Nanobody design against a DUF3325 protein from Acetobacteraceae

The target is a DUF3325 domain-containing protein from Acetobacteraceae, and the sequence used may be a single domain of it. Its site spans two stretches where helix gives way to loop. One runs from helical T19, L20 and Q22 into D23, P24, A25 and M26, the other from helical H80 and R81 into G82, P83, K84 and R85. All structures here are computed, and every binding outcome is derived from those models rather than measured.

Target sequence: MSAFFLSALLLSVSAYIHTLSQDPAMRPANPIADQFWRGLSYLCLAGWVLIILRGFYDRHWADGLAALLGSFAVNWWFGHRGPKRTWPGISMLFGVVGLGLATYSFLYE

Starting nanobody sequence: QVQLVESGGGLVQPGRSLRLSCAASGYDISYALMAWYRQAPGKQRELVASILSDDTTAYADSVKGRFTISRDNGKNTVYLQMNSLKPEDTAVYYCNVKLKGYWGQGTQVTVSS

Predicted structure:
């Protein structure tokens, strides 16, 4: 699986999970972690948009479409698994790895 | 068809307790983010308590230490135990599957001397 596609999926899930932070049960207790998660999630959303646009305009349009559809599919799958207190940590992990893979894809793919 | 049916509301004196129940049908609450909301007359609906699929809970500051949310997956039912009730707790209480937008009809809780 290419870094382009994997980064799109990870950034999408990371940003999706952060939309659940409206509920206090889904927020980290540490205020510094909460602020970090918010900042990271904005970067993940921006990175996801850039990766999708790159798929449509700098790669074959089918790559952009596949990344977009894959992003919705993995978010749908996560939505059906039930939110847990571990999800903020997963969001942060996926966000960091996703941003790294997006950077790699942008530089070398 | 998903249905959420709240029960257990009523008129009580301050300092007393009530236990609200929310029986779900057509939807398995085991994997859901369940919540209780309340709406007093002339005010906006506010979150009272929520419970994740792993039983992690959160509460509004105004009810912490007095209210307890719990879940019985075997009965597909969510509970709200309300202790030390105050007149400010008077509202219609709604059960909600938060991510899916399913709502119950509400049950009236009135705390008055």
């Amino acid at each position: 699986m290419s870094a382009f596609f994997l980064s799109a999926l990870l950034l999408s899930v990371s940003a999706y999970i952060h939309t659940l932070s409206q509920d206090p049960a889904m927020r980290p207790a540490n205020p510094i972690a909460d602020q970090f998660w918010r900042g990271l999630s904005y970067l993940c959303l921006a990175g996801w948009v850039l990766i999708i646009l790159r798929g449509f305009y700098d790669r074959h349009w089918a790559d952009g479409l596949a990344a977009l559809l894959g992003s919705f599919a993995v978010n749908w799958w996560f939505g059906h698994r039930g939110p847990k207190r571990t999800w903020p940590g997963i969001s942060m992990l996926f966000g960091v790895v996703g941003l790294g893979l997006a950077t790699y894809s942008f530089l070398y793919e | 068809q998903v249905q959420l049916v709240e029960s257990g509301g009523g008129l009580v004196q301050p300092g007393r307790s009530l236990r609200l129940s929310c029986a779900a049908s057509g939807y398995d609450i085991s994997y859901a983010l369940m919540a209780w909301y309340r709406q007093a007359p002339g005010k906006q609906r506010e979150l009272v308590a929520s419970i994740l699929s792993d039983d992690t809970t959160a509460y509004a500051d105004s009810v912490k230490g007095r209210f307890t949310i719990s879940r019985d997956n075997g009965k597909n039912t969510v509970y709200l135990q309300m202790n030390s009730l105050k007149p400010e707790d008077t509202a219609v209480y709604y059960c909600n599957v938060k991510l899916k937008g399913y709502w119950g009809q509400g049950t009236q809780v009135t705390v008055s001397s």

Numbering is sequential along each chain and follows no antibody scheme. At the start, the nanobody's S50 hydrogen bonds to target D23, K98 forms a salt bridge with it, and L33 rests against D23 and P83. In CDR2, L52 lies against target A25, M26, K84 and R85, while S53 and D54 hydrogen bond to the backbone of P83 and R85 respectively. Binder L47 and A58 meet target P24, and binder L99 reaches L20 and P83. Every mutation is in the nanobody, and each variant is built on and compared with the current lead, initially this sequence.

T56Y, in CDR2, is predicted to strengthen binding. The threonine only grazes target A25 and R85, whereas the tyrosine settles against both. An aromatic ring offers a broad face to an alanine methyl and the long arginine side chain, and this fuller contact probably explains the gain. The variant becomes the current lead.

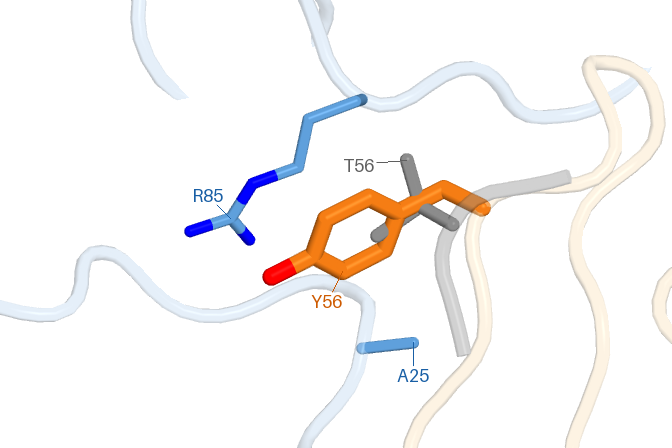
T56Y beside target A25 and R85, with the old side chain in gray, the new one in orange and target residues in blue. Here and below, any dashes link polar atoms that lie close in one sampled model; a bond that most other predictions lack is treated as absent in the text.

With S53G, the modelled interface deteriorates sharply. Binder S53 sits against target G82, hydrogen bonds to the backbone of G82 and P83, and also pairs its own backbone with P83. The glycine variant cannot be placed reliably on the target. Glycine could still make the backbone bond, so the likely costs are the missing hydroxyl and a more flexible CDR2.

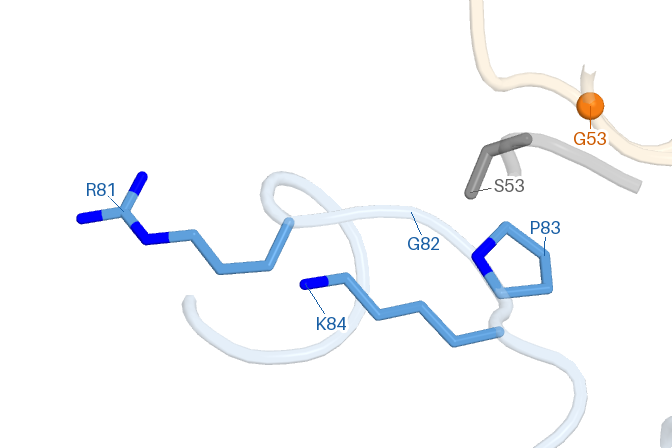
S53G with target R81, G82, P83 and K84.

S50D+L52I+L99F is expected to be a much weaker binder, and no dependable complex emerges. Aspartate puts a negative charge where S50 bonds to the acidic target D23. Isoleucine reshapes the side chain lying between the two target loops, and phenylalanine enlarges the CDR3 residue touching target L20. Charge repulsion is plausible, but this variant cannot separate the causes.

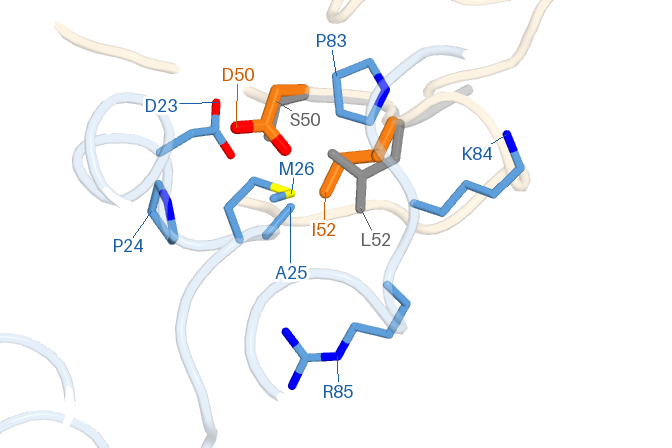
L52I and S50D overlaid on the current lead's pose, with target D23 to M26 and P83 to R85.

A58T is predicted to diminish binding. Like alanine, threonine contacts target P24 and A25, and binder S53 gains a hydrogen bond to target K84, but framework L47 loses its contact with P24. The larger, branched side chain may shift how this edge of the nanobody sits. The current lead keeps A58.

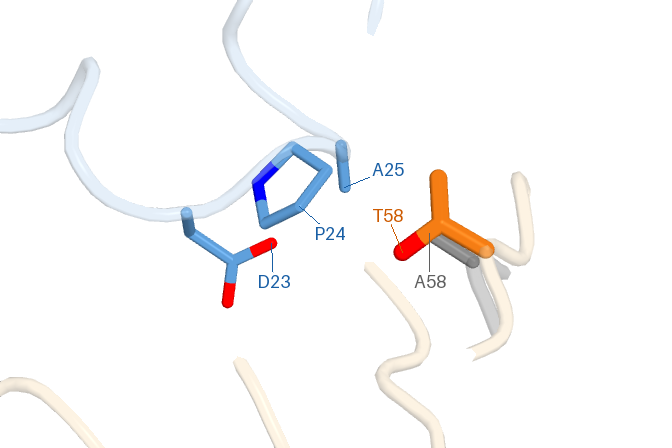
A58T near target D23, P24 and A25.

S50R+L52F+D54L is predicted to bind far more weakly. Arginine could in principle pair with target D23, but it is much longer than the serine it replaces. Phenylalanine adds bulk at 52, and leucine lacks the carboxylate with which D54 can bond to the backbone of target R85. The model finds no convincing arrangement, so the individual effects are unknown.

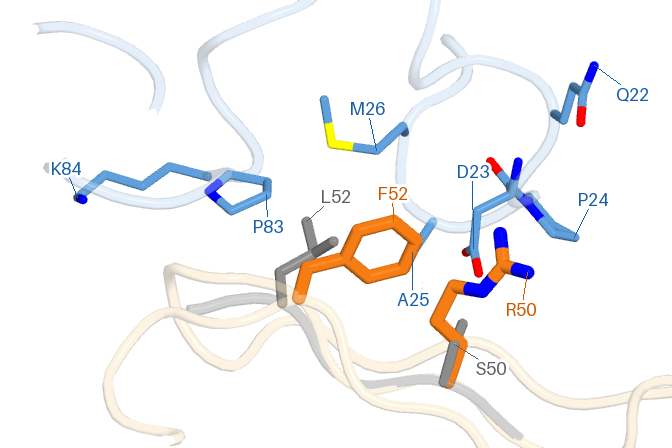
L52F and S50R superposed on the current lead's pose, with target Q22 to M26, P83 and K84.

L52F+S53N+Y56F is also predicted to weaken binding greatly, leaving the nanobody's position uncertain. Phenylalanine at 56 retains the ring that meets target A25 and R85, while the other mutations enlarge neighbouring residues pressed against the target's P83 loop. Crowding there is a reasonable guess, though nothing here isolates it.

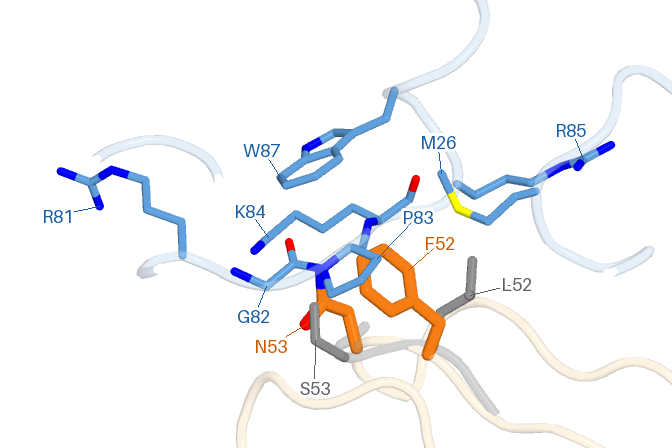
L52F and S53N placed on the current lead's pose, with target M26, R81 to R85 and W87.

For L52R alone, the modelled interface deteriorates severely and no binding mode can be trusted. In the current lead, L52 bridges target A25 and M26 on one loop and P83, K84 and R85 on the other. Arginine brings a long, positively charged side chain to a spot lined by nonpolar groups and flanked by basic residues, so both shape and charge probably count against it.

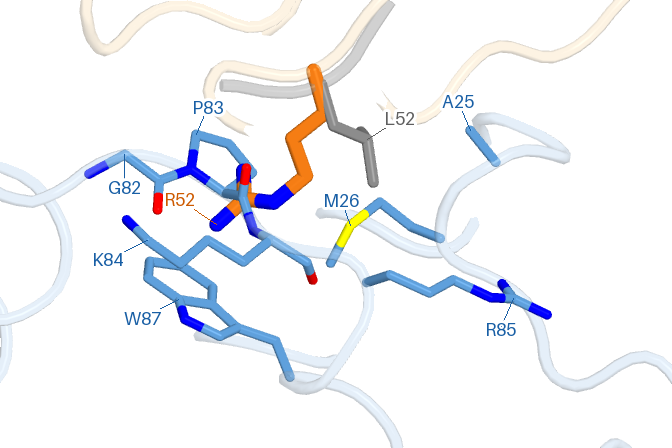
L52R overlaid on the current lead's pose, among target A25, M26, G82 to R85 and W87.

L33V+Y56T+K100G is expected to be a far weaker binder, again without a credible complex. Valine shortens the CDR1 side chain touching target D23, threonine gives up the ring at 56, and glycine replaces a CDR3 lysine with no consistent target contact. The starting design holds its pose with T56, so that reversion is unlikely to be the whole explanation.

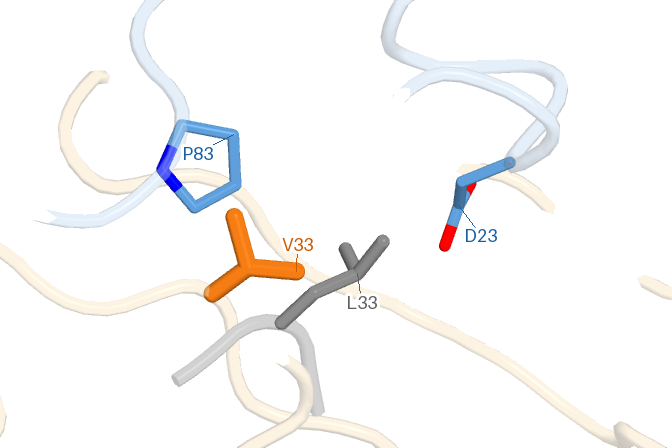
L33V beside target D23 and P83.

L52I by itself is predicted to diminish binding drastically, and the model no longer settles on a pose. Isoleucine matches leucine in size and hydrophobicity but branches closer to the backbone. Together with L52R, this suggests that bridging the target loops depends on leucine's particular shape. This mutation could also suffice to explain the result for S50D+L52I+L99F.

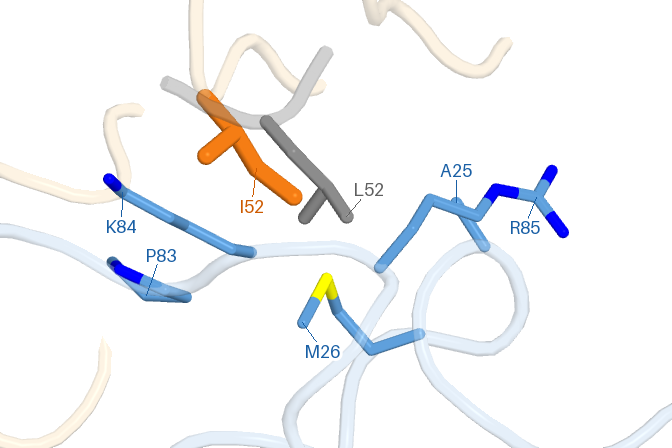
L52I with target A25, M26, P83, K84 and R85.

T57A is predicted to boost binding. Neither threonine nor alanine at this CDR2 position makes a lasting contact with the target, so the contacts do not explain the result. An indirect effect on its neighbours Y56 and A58 is possible. The current lead now carries T56Y+T57A.

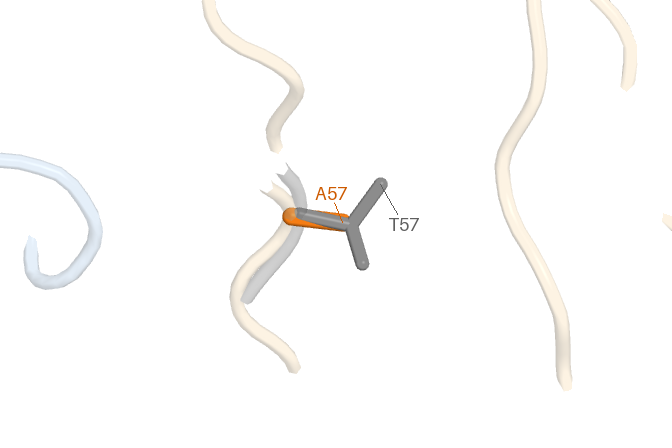
T57A, with no target residue near enough to be drawn.

Y31T leaves the modelled interface essentially unchanged. Threonine maintains this CDR1 position's contact with target R81, and binder S53 picks up a contact with target P83. The aromatic ring therefore seems dispensable here, but with no clear gain the current lead retains Y31.

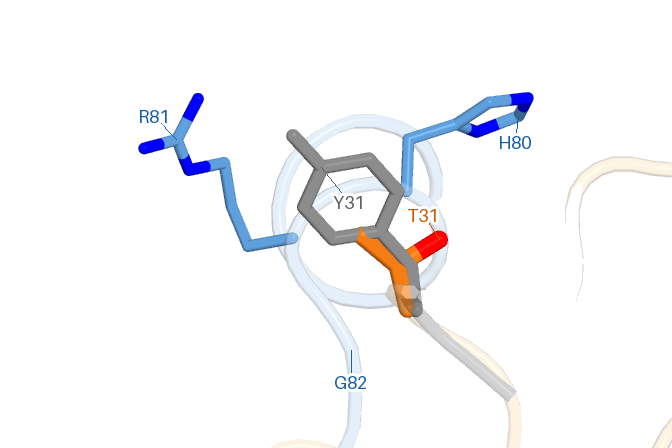
Y31T near target H80, R81 and G82.

A58V is expected to be a weaker binder. Valine touches target P24 and A25 just as alanine does, so the contacts show no obvious cause. It is nonpolar but shaped like threonine, which suggests that in this background branched bulk matters more than polarity. The mutation is not kept.

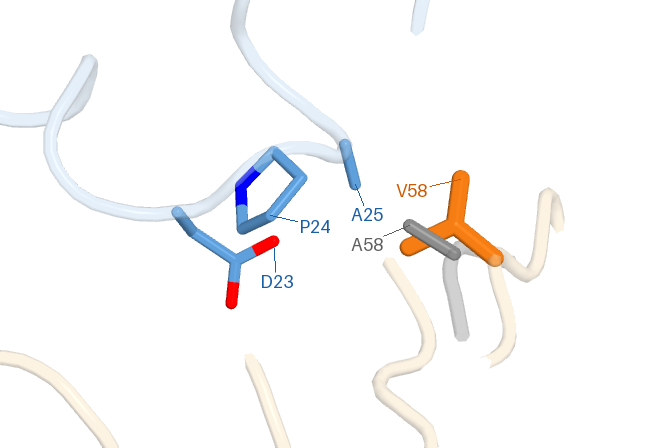
A58V against target D23, P24 and A25.

L33T+S50N+A58S is predicted to weaken binding heavily, and its placement on the target is unresolved. Around target D23, it makes residue 33 smaller and polar and lengthens the hydrogen bond donor at 50. It also brings a hydroxyl to the nonpolar P24 and A25. Any of these could contribute.

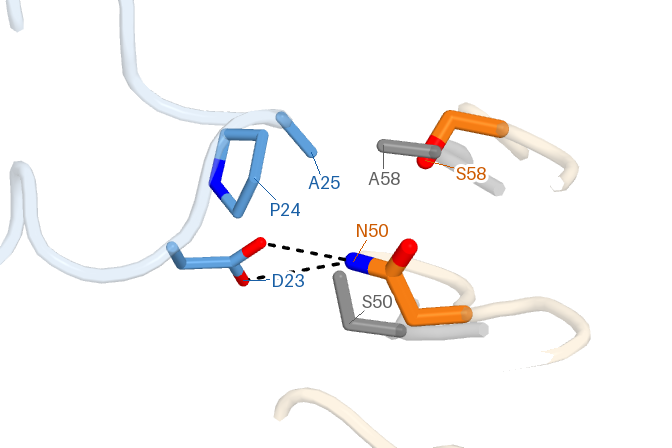
S50N and A58S with target D23, P24 and A25.

L52R, now in the background containing T57A, is again predicted to bind far more weakly, with no reliable pose. The gain from A57 evidently does not offset replacing the leucine between target M26 and the basic K84 and R85.

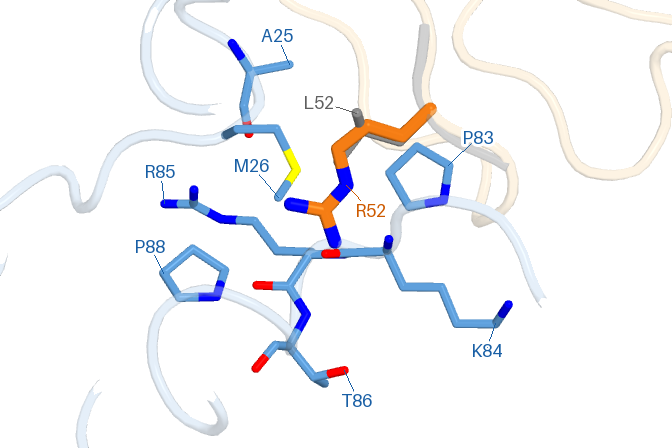
L52R superposed on the current lead's pose, with target A25, M26, P83 to T86 and P88.

With S53Y, the modelled interface deteriorates greatly and the nanobody cannot be positioned with confidence. In the current lead, S53 bonds to target K84 as well as to the backbone of G82 and P83. Tyrosine has a hydroxyl too, but carries it at the far end of a ring, probably beyond those partners and with too much bulk for such a close approach.

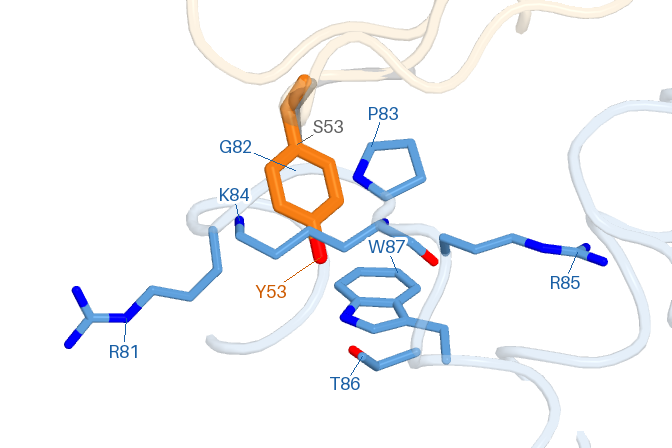
S53Y placed on the current lead's pose, along target R81 to W87.

S53N is likewise expected to be a much weaker binder and yields no trustworthy complex. Asparagine can form hydrogen bonds, but its amide is larger and reaches farther than serine's hydroxyl. With the glycine and tyrosine results, this suggests that the target backbone at G82 and P83 needs a polar group at just serine's distance.

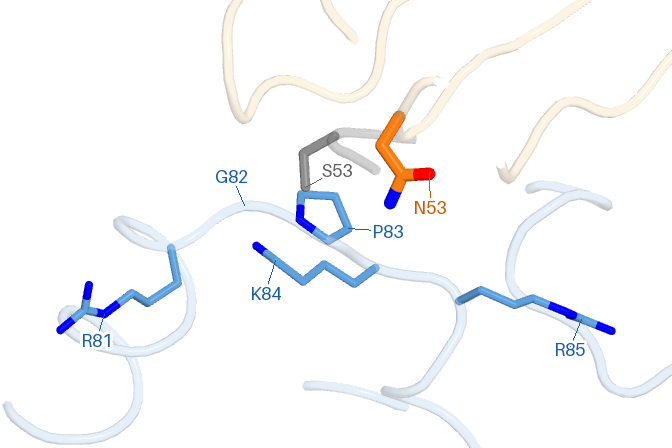
S53N overlaid on the current lead's pose, along target R81 to R85.

Y31R+S50N+S53A is predicted to diminish binding steeply. Here the contacts can still be read. Arginine only brushes target H80 to P83, where tyrosine lay against R81. Asparagine at 50 preserves the hydrogen bond to target D23, while binder L33 shifts from D23 to P83. Alanine at 53 keeps the G82 contact and the backbone pairing with P83 but loses the serine's other hydrogen bonds. That loss fits the other results at 53, although the companion mutations may share responsibility.

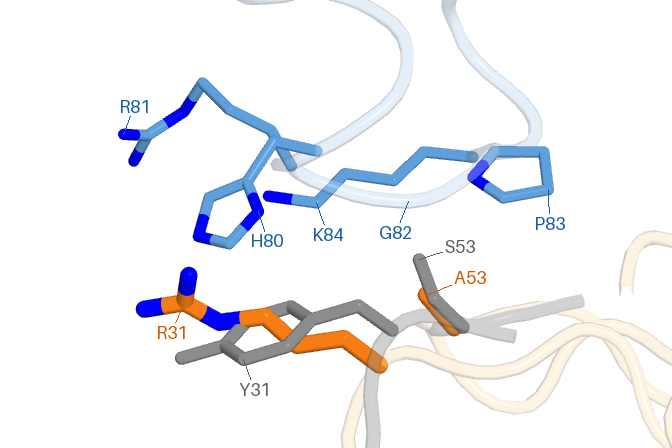
S53A and Y31R with target H80 to K84.

L33I is predicted to bind about as tightly as the current lead. Isoleucine keeps the contact with target D23 and adds P83, while binder L52 loses touch with P83. The exchange appears to be even, and the mutation is not adopted.

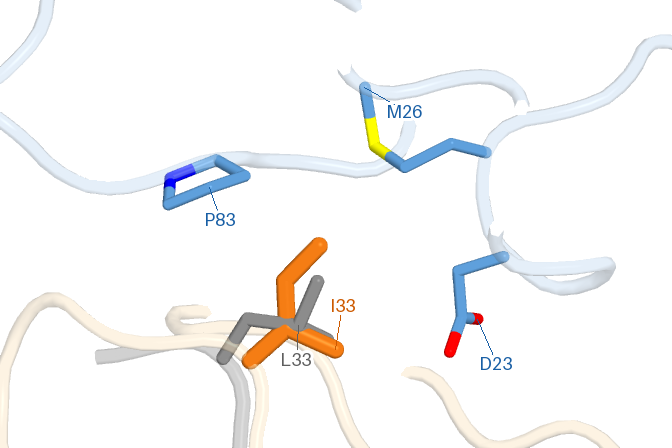
L33I among target D23, M26 and P83.

L33I+A58V+K98S is predicted to strengthen binding and becomes the current lead. In CDR3, serine replaces the lysine's salt bridge to target D23 with a hydrogen bond. I33 touches target D23 and P83, and V58 stays against P24 and A25. Elsewhere, binder Y31 gains contact with target G82, S53 with P83 and L99 with Q22, while L52 again lets go of P83. Alone, L33I is neutral and A58V unfavorable, so a shorter residue at 98 may let the nanobody settle differently. K98S is never tested alone, however, and the gain belongs to the combination.

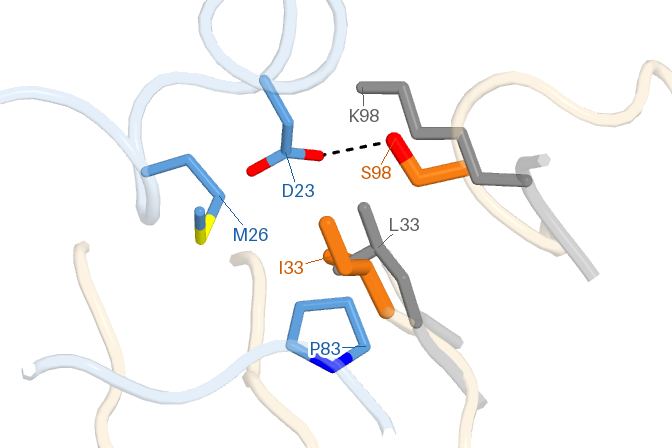
L33I and K98S with target D23, M26 and P83.

This variant is the best design overall, carrying L33I+T56Y+T57A+A58V+K98S. Its interface is modelled with confidence, and it is predicted to bind far more tightly than the starting nanobody.

Final nanobody sequence: QVQLVESGGGLVQPGRSLRLSCAASGYDISYAIMAWYRQAPGKQRELVASILSDDYAVYADSVKGRFTISRDNGKNTVYLQMNSLKPEDTAVYYCNVSLKGYWGQGTQVTVSS

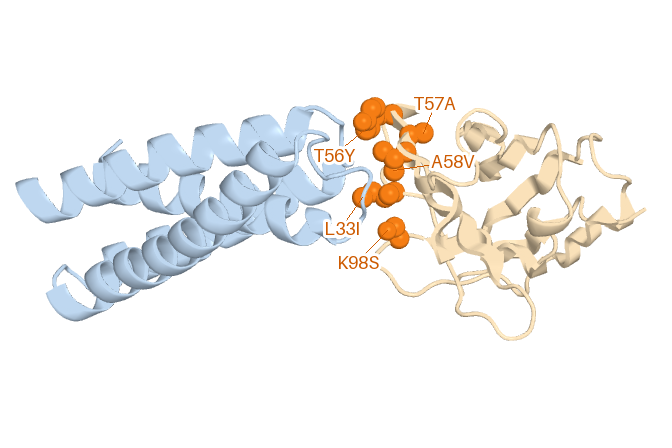
The whole final complex, with the target in pale blue, the nanobody in pale orange and side chains that differ from the start as orange spheres.

The predictions favor a binder whose CDR2 fits closely against both target loops. That means leucine at 52, against target A25, M26, K84 and R85, and serine at 53, bonding to the backbone of G82 and P83. Every variant altering either position is predicted to bind much more weakly, even with a change as conservative as L52I. Tyrosine at 56 is favored beside target R85, as is alanine at 57 for reasons the contacts do not reveal. D54, which bonds to the R85 backbone, and L99, beside target L20 and Q22, are sensible to retain, though neither is tested alone.

Around target D23, the best model uses small hydroxyl side chains at binder positions 50 and 98, with isoleucine at 33, where leucine also serves. A salt bridge to D23 does not appear essential. Target P24 is met by binder L47 and a small nonpolar residue at 58, with valine supported only alongside L33I and K98S, while position 31 accepts tyrosine or threonine. The predictions argue against positive charge or branching near the backbone at 52, and against removing or extending the hydroxyl's reach at 53. Larger or charged residues at 50 and smaller ones at 33 also warrant caution, although that evidence comes only from combined mutations.